Mutating a nanobody against a DUF309 domain

The target, a DUF309 domain-containing protein from the Bacteroidota/Chlorobiota group: MIGSILIDIEEGIKLFNSSDFFAAHDYFEDLWMNAEQKDKLFFQGMVQISVASYHLTHNNLNGAQSQYIKSADKLKNYLPEYYGVNLEKLLNDADKIKRNIANHLVDYRNQIDAGLILKIDFNKK

The starting nanobody: DVQLVESGGGLVQPGGSLRLSCAASESYIIHKIMAWYRQGPGEQRELVAVITPQGKTDYADSVKGRFTISRDNAKNMVYLLMSNLRPEDTAVYYCNRPNRGPWGQGTQVTVSS

Structure prediction before any mutation:
């Protein structure tokens, strides 16, 4: 079925996990624009978490924080797992980086931990 | 704001081949899913082929095995190689991101004796 490629997230996950967050957001945006109603919030959340991670790695911490919050609000509707993505783990990890950003904005001596840059746990079935 | 220009269409006999080209301005397509659509006389535009940024492809059943979509990101080009053409392949062919407007002028393919 030709339409199945338009819900195939694997390529976006690979881009995200290689920290190519701009490319990841482009890929998920194409999926979002072609999504059925049940999937729109999922793909929008995936776009937003990619945008958040892009901002994080380009020193826009307020933008990153805002987008992590928005993405979590959408992705929570698909807990614990959707299309092979372990969303429970992803949102827990996003919570850690959201707290790190908040602490840094209060006191710059609280360094941003590059080890918290998100990876997506994905199980292709 | 991005220009996508289709070319390579023409008149061809049944069983013939054509290669369509889609030229994009600058680096528009490098991270995007790209597709070929076609619209025959009196028909709705239908999706013919898709290709992902990493080169994964899929096709409508009616063209599977006969058409090949490809891309050259360095040249900002998408191609559709059409082989073993049939009269029912007669249509205006368009390239775009899937389910996106606006559409270009397209390129006419006519398969006739």
């Amino acid at each position: 079925m030709i339409g199945s490629i338009l819900i195939d997230i694997e390529e976006g996950i690979k881009l995200f996990n290689s920290s190519d967050f701009f490319a990841a957001h482009d890929y998920f945006e194409d999926l979002w624009m072609n999504a059925e109603q049940k999937d729109k919030l999922f793909f929008q959340g995936m776009v937003q978490i990619s945008v958040a991670s892009y901002h994080l790695t380009h020193n826009n911490l307020n933008g990153a924080q805002s987008q992590y919050i928005k993405s979590a609000d959408k992705l929570k509707n698909y807990l614990p797992e959707y299309y092979g993505v372990n969303l429970e783990k992803l949102l827990n990890d996003a919570d850690k980086i959201k707290r790190n950003i908040a602490n840094h904005l209060v006191d710059y001596r609280n360094q941003i931990d590059a080890g918290l840059i998100l990876k997506i746990d994905f199980n292709k079935k | 704001d991005v220009q996508l220009v289709e070319s390579g269409g023409g008149l061809v006999q049944p069983g013939g081949s054509l290669r369509l080209s889609c030229a994009a301005s600058e680096s528009y397509i490098i991270h995007k899913i790209m597709a070929w659509y076609r619209q025959g006389p009196g028909e709705q535009r239908e999706l013919v082929a898709v290709i992902t940024p990493q080169g994964k492809t899929d096709y409508a059943d009616s063209v599977k095995g006969r058409f090949t979509i490809s891309r050259d990101n360095a040249k900002n080009m998408v191609y559709l190689l059409m082989s073993n053409l049939r009269p029912e392949d007669t249509a205006v062919y368009y390239c775009n991101r899937p389910n996106r407007g606006p559409w270009g002028q397209g390129t006419q393919v006519t398969v006739s004796s």

The site combines a hydrophobic patch (Ile2, Ile5, Leu6, Tyr27) with acidic residues (Asp8, Glu11, Asp26, Asp30) on the target's helices and neighbouring loops. The nanobody meets it with all three CDR loops and with framework Leu47. Mutations are always in the nanobody, whose numbering is sequential. Every structure and outcome here is computed, and none comes from an assay.

1. P98S, in CDR3, is predicted to be severely damaging relative to the start. Pro98 hydrogen-bonds through its backbone to target Asn34, whereas the mutant cannot be placed reliably. Serine could make the same bond, so the loss may lie in the rigidity that proline gives the loop.

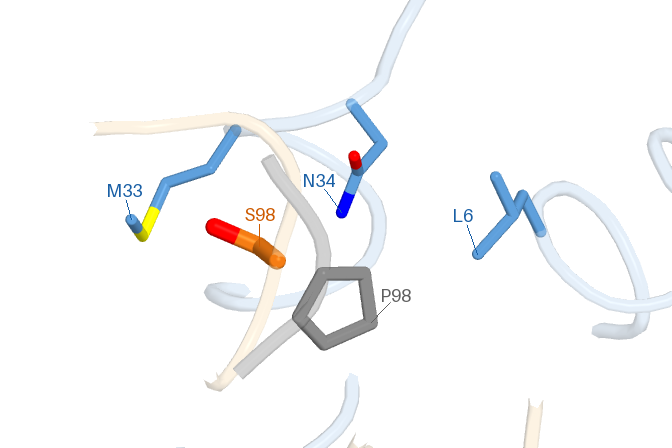
P98S beside target Leu6, Met33 and Asn34, with the old side chain gray, the new one orange and target residues blue. Here and below, any dashes link polar atoms that lie close in one sampled model; only those that persist from model to model count as bonds in the text.

2. I33V+N99R, in CDR1 and CDR3, ranks lower. Ile33 lies against target Leu6, Tyr27 and Asp30, while Asn99 only grazes target Met33 and Asn34. Valine shortens a well-packed side chain and arginine adds bulk and charge, but the mutant's position is too uncertain to blame either.

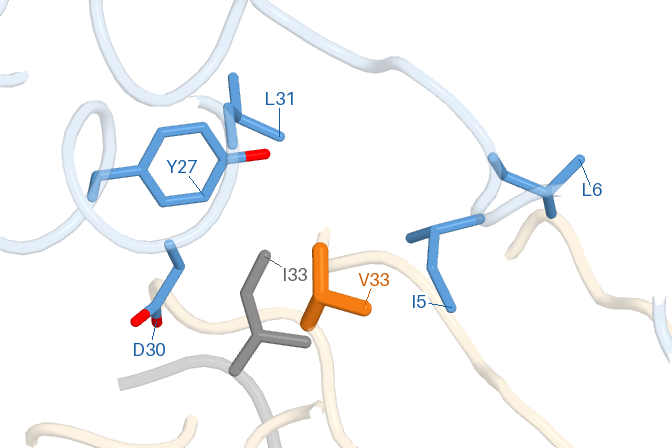
I33V with target Leu6, Tyr27 and Asp30.

3. R100N, in CDR3, gives a poorer predicted binder. Arg100 forms a salt bridge with target Asp30 and rests on target Met33. The short, neutral asparagine merely brushes that methionine, which suggests that this acidic region calls for reach and positive charge.

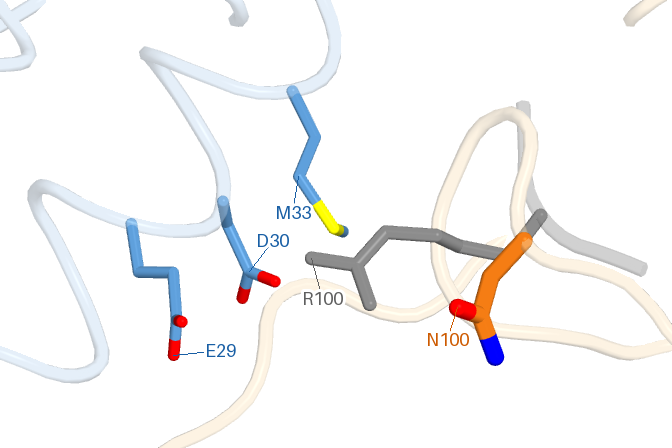
R100N with target Glu29, Asp30 and Met33.

4. Y59I+R100N is disfavored by the calculation. Tyr59, in CDR2, has little contact beyond a brush with target Ile2, and no dependable pose emerges for the mutant. Losing Arg100 is already costly alone, so the effect of isoleucine remains unknown.

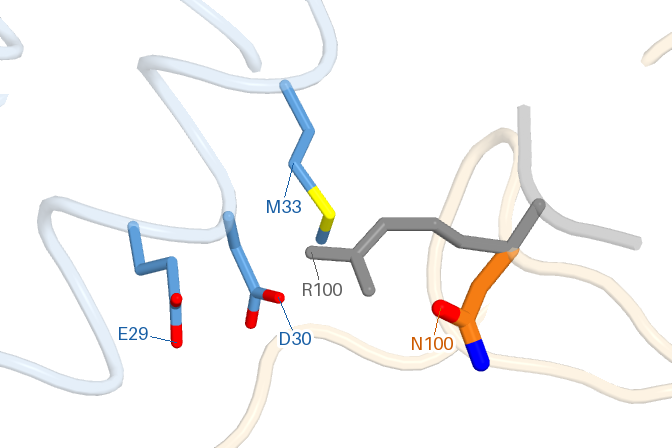
R100N near target Glu29, Asp30 and Met33.

5. N99D makes the nanobody less likely to bind, by the model. Asn99 sits at the edge of target Met33 and Asn34, and its replacement leaves the pose unresolved. Aspartate has nearly the same shape, so negative charge near an acidic surface is a plausible cause.

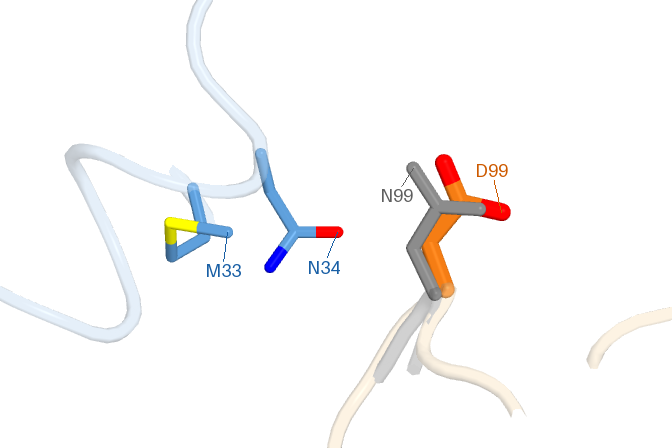
N99D with target Met33 and Asn34.

6. K32R+I33L+D58A, spanning CDR1 and CDR2, ranks higher and becomes the running best. Arg32 keeps the lysine's salt bridge with target Asp26. Leu33 retains target Tyr27 but gives up the isoleucine's contacts with target Leu6 and Asp30. Ala58 packs against target Ile5 as well as Ile2, and removing a carboxylate from this hydrophobic patch may help, although the credit cannot be divided.

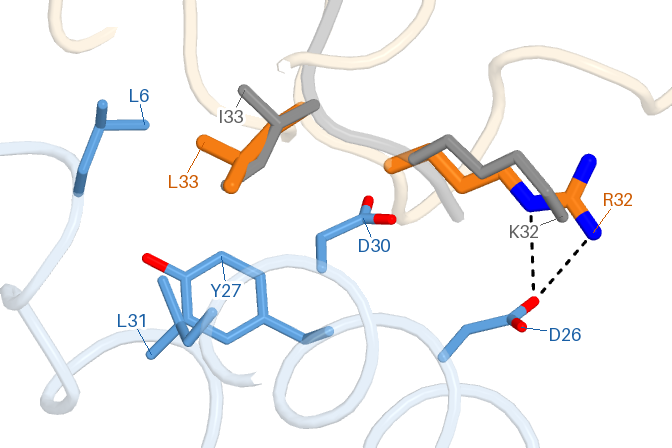
I33L and K32R with target Leu6, Asp26, Tyr27 and Asp30.

7. R32N+Y59M is predicted to be damaging. Asn32 scarcely reaches target Asp26, and Met59 is as peripheral as the tyrosine was. CDR2 contacts also rearrange, with Val50 and Thr52 leaving target Ile5. The broken salt bridge is the likeliest cause, though it is not tested alone.

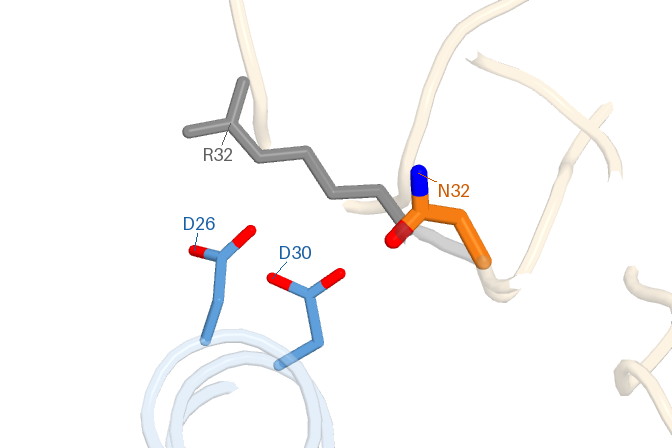
R32N with target Asp26 and Asp30.

8. N99T is strongly disfavored by the calculation. In the running best, Asn99 hydrogen-bonds to the backbone of target Met33; with threonine, the complex cannot be modelled with confidence. A side chain that branches near the backbone may be a poor substitute for the amide in this loop.

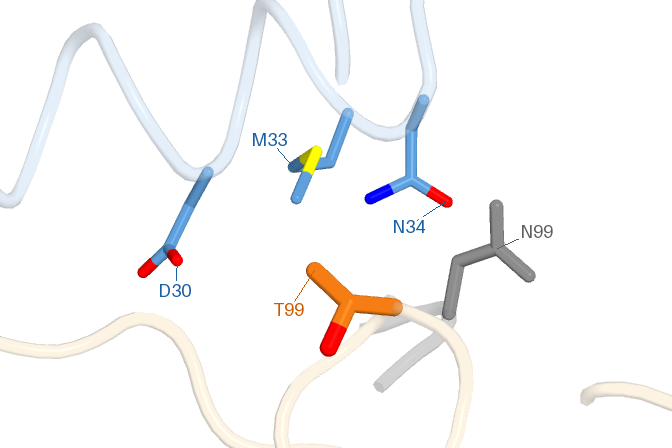
N99T with target Asp30, Met33 and Asn34.

9. K56R, in CDR2, is predicted to be advantageous and is carried forward. Both side chains form a salt bridge with Asp8, in a target loop. Arginine's broad guanidinium group may pair better with the carboxylate, although the contact partner is unchanged.

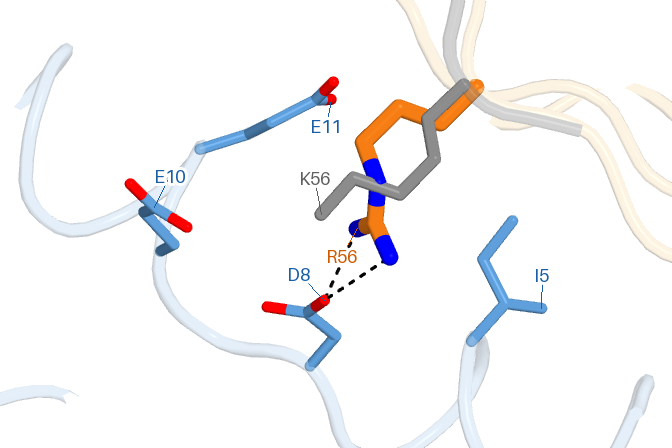
K56R with target Asp8, Glu10 and Glu11.

10. G55N, also in CDR2, yields a better predicted binder and joins the running best. Neither residue touches the target consistently, and Arg100 loses its packing on target Met33. The contacts do not explain the gain.

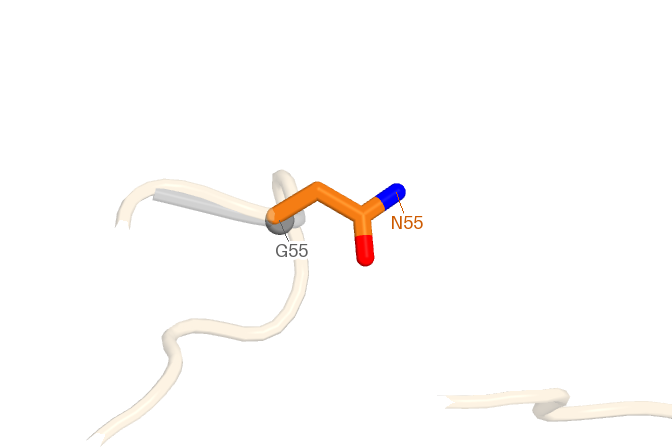
G55N, with the old binder overlaid on the new pose and no target residue near enough to draw.

11. V50I, in CDR2, ranks far lower. Val50 packs against target Ile2 and Ile5, whereas isoleucine meets target Ile5 and Leu6. Across the interface, Asn99 loses its bond to target Met33 as Arg100 returns to that residue. The patch seems to leave little room, so that even slight extra bulk disturbs the fit.

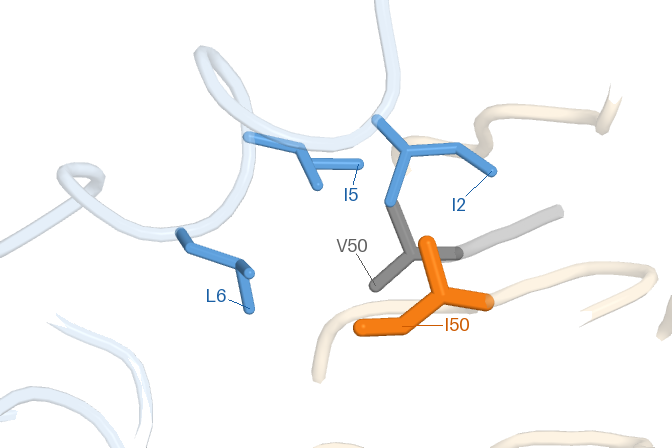
V50I with target Ile2, Ile5 and Leu6.

12. P53L+N99R makes binding much less likely, by the model. Pro53, in CDR2, lies against target Glu11 and Tyr27, and Asn99 bonds to the backbone of target Met33. The mutant has no trustworthy pose, and either the lost proline or the bulky arginine could be responsible.

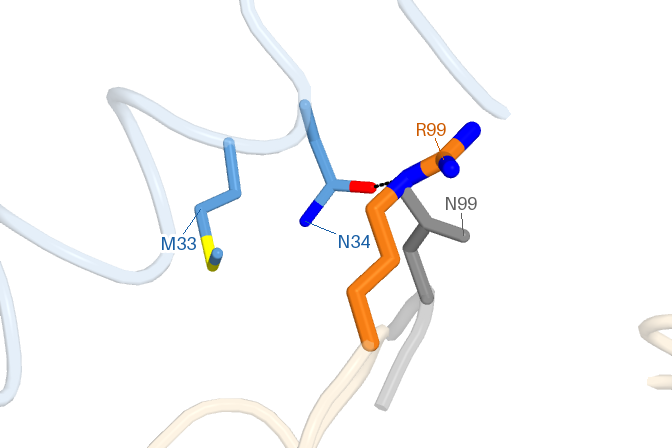
N99R with target Met33 and Asn34.

13. R56S is a poorer predicted binder. Arg56 by now bridges target Asp8 and Glu10, while serine only skims target Ile5. These salt bridges apparently outweigh any repulsion between the arginine and nearby target Lys124.

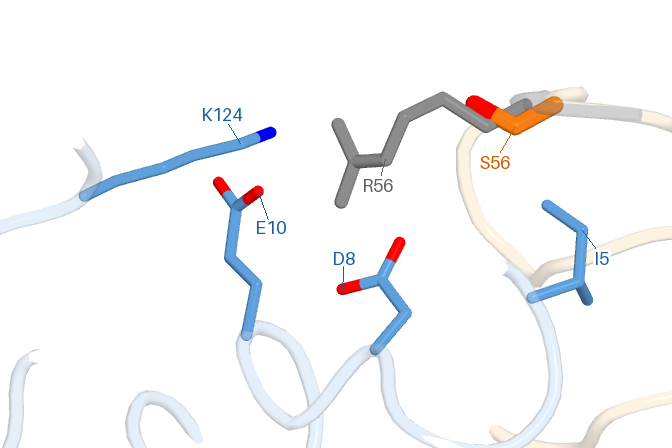
R56S with target Asp8, Glu10 and Lys124.

14. T52S+A58G, both in CDR2, is favored by the calculation and becomes the running best. Thr52 packs against target Ile5 and Asp8; serine leaves the isoleucine and adds a hydrogen bond to the aspartate. Gly58 gives up most of the alanine's contact with target Met1, Ile2 and Ile5. Smaller residues may let the loop settle better, but neither mutation is isolated.

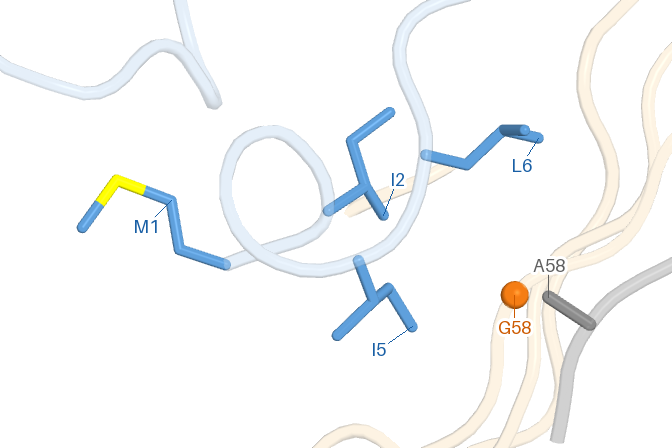
A58G with target Met1, Ile2, Ile5 and Leu6.

15. L33V+Y59S is predicted to be highly damaging. Leu33 fits against target Tyr27 and Leu31, whereas valine contacts target Ile5 instead. Position 59 stays peripheral, and Gln54 and Arg56 both lose target Glu10. Valine may be too short for this site, though both mutants containing it carry a second mutation.

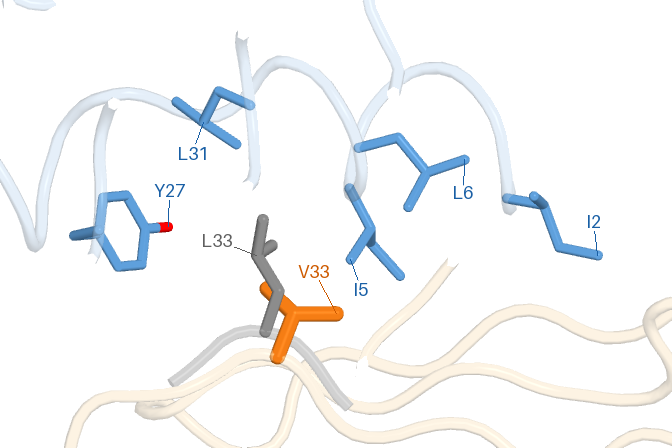
L33V with target Ile5, Tyr27 and Leu31.

16. S52T+R56P+N99S ranks much lower. Thr52 keeps the hydrogen bond to target Asp8, and Ser99 forms one with target Asn34, which the asparagine now hardly touches. Pro56, however, forfeits the salt bridges to target Asp8 and Glu10. Given the result for R56S, that loss probably contributes.

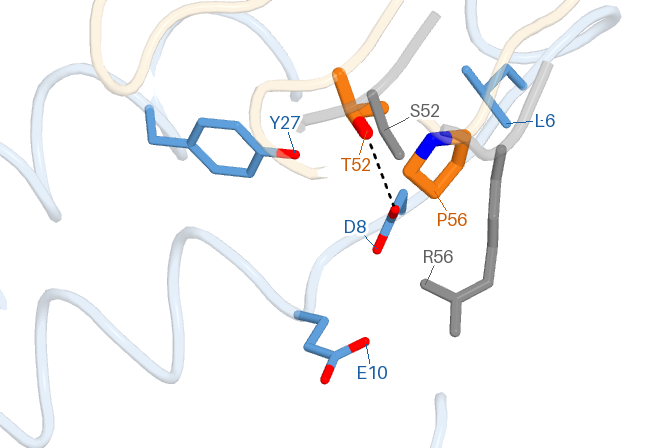
S52T and R56P with target Leu6, Asp8 and Glu10.

17. H31W, in CDR1, is less likely to bind, by the model. His31 packs against target Glu11 and Leu15 and hydrogen-bonds to the glutamate. Tryptophan extends the packing to target Ala23 and Asp26 but loses the bond, suggesting that a well-placed polar group matters more here than added surface.

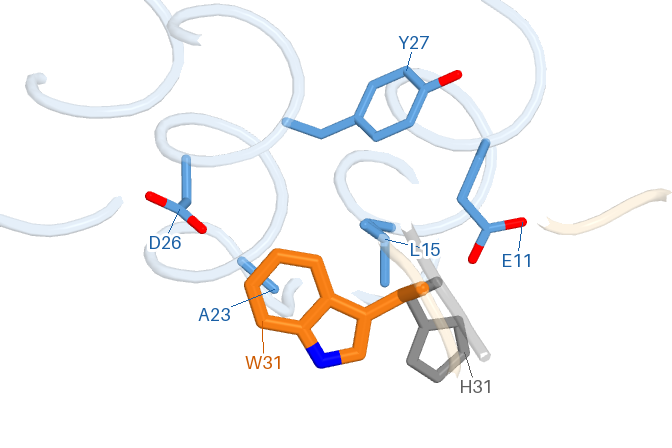
H31W with target Glu11, Leu15, Ala23 and Asp26.

18. T57W+R100Y gives a far poorer predicted binder. Position 57, in CDR2, stays marginal with either residue. Tyr100 rests on target Met33 but cannot replace the arginine's salt bridges to target Glu29 and Asp30. The pose shifts, separating His31 from target Glu11 and Leu33 from target Tyr27. Lost charge is a likely factor, as with R100N, but the tryptophan may add to it.

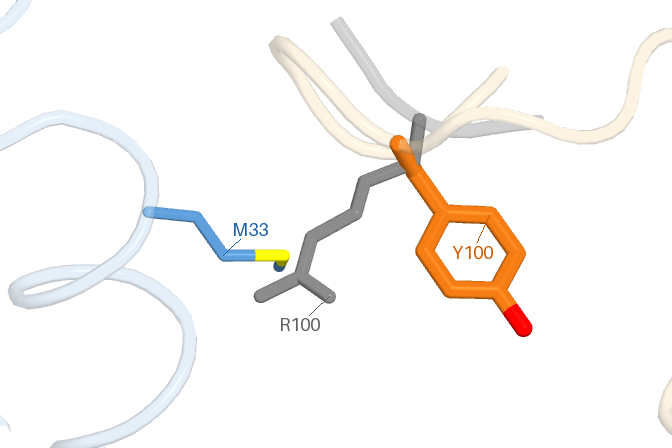
R100Y beside target Met33, with the old binder overlaid on the new pose.

19. N99Q is predicted to be tolerated, ranking about level with the running best, which is retained. Glutamine packs against target Asn34, which the asparagine only grazes. It is the sole replacement here to preserve the neutral amide, which may explain why it is accepted.

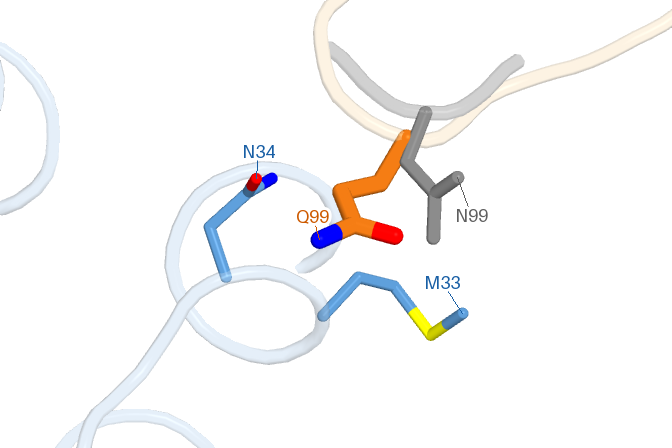
N99Q with target Met33 and Asn34.

The overall best is mutant 14, which carries K32R+I33L+T52S+G55N+K56R+D58G relative to the start. It ranks far above the starting nanobody, and its interface is predicted with confidence.

Its sequence is: DVQLVESGGGLVQPGGSLRLSCAASESYIIHRLMAWYRQGPGEQRELVAVISPQNRTGYADSVKGRFTISRDNAKNMVYLLMSNLRPEDTAVYYCNRPNRGPWGQGTQVTVSS

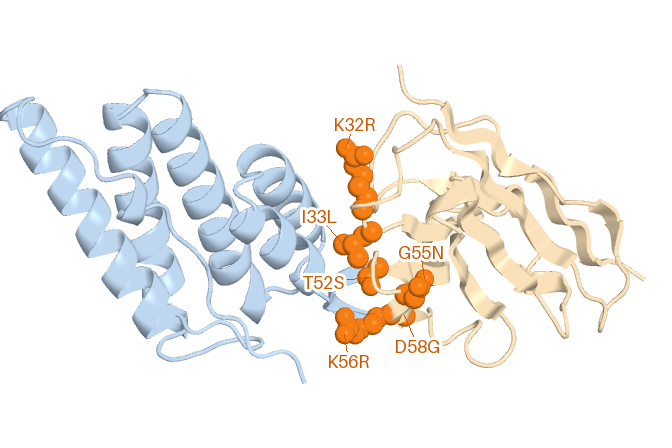
The final complex, with the target pale blue, the nanobody pale orange and side chains that differ from the start as orange spheres.

For this target, the predictions favor long, positive side chains facing the acidic residues: Arg56 at target Asp8 and Glu10, Arg100 at target Glu29 and Asp30, and Arg32 and Arg97 at target Asp26, with Arg97 also reaching target Asp30. They favor closely fitted hydrophobic packing, with Leu47 and Val50 on target Ile2 and Ile5, and Leu33 and Pro53 on target Tyr27. Polar groups complete the modelled interface, His31 and Gln54 bonding to target Glu11 and Ser52 to target Asp8. Position 98 appears to need proline and position 99 a neutral amide, while Asn55 is favored without a clear reason, and small residues at 52 and 58 are supported only in combination. The calculation argues against neutralizing the arginines, placing an acid or threonine at 99, or adding bulk at 31 or 50.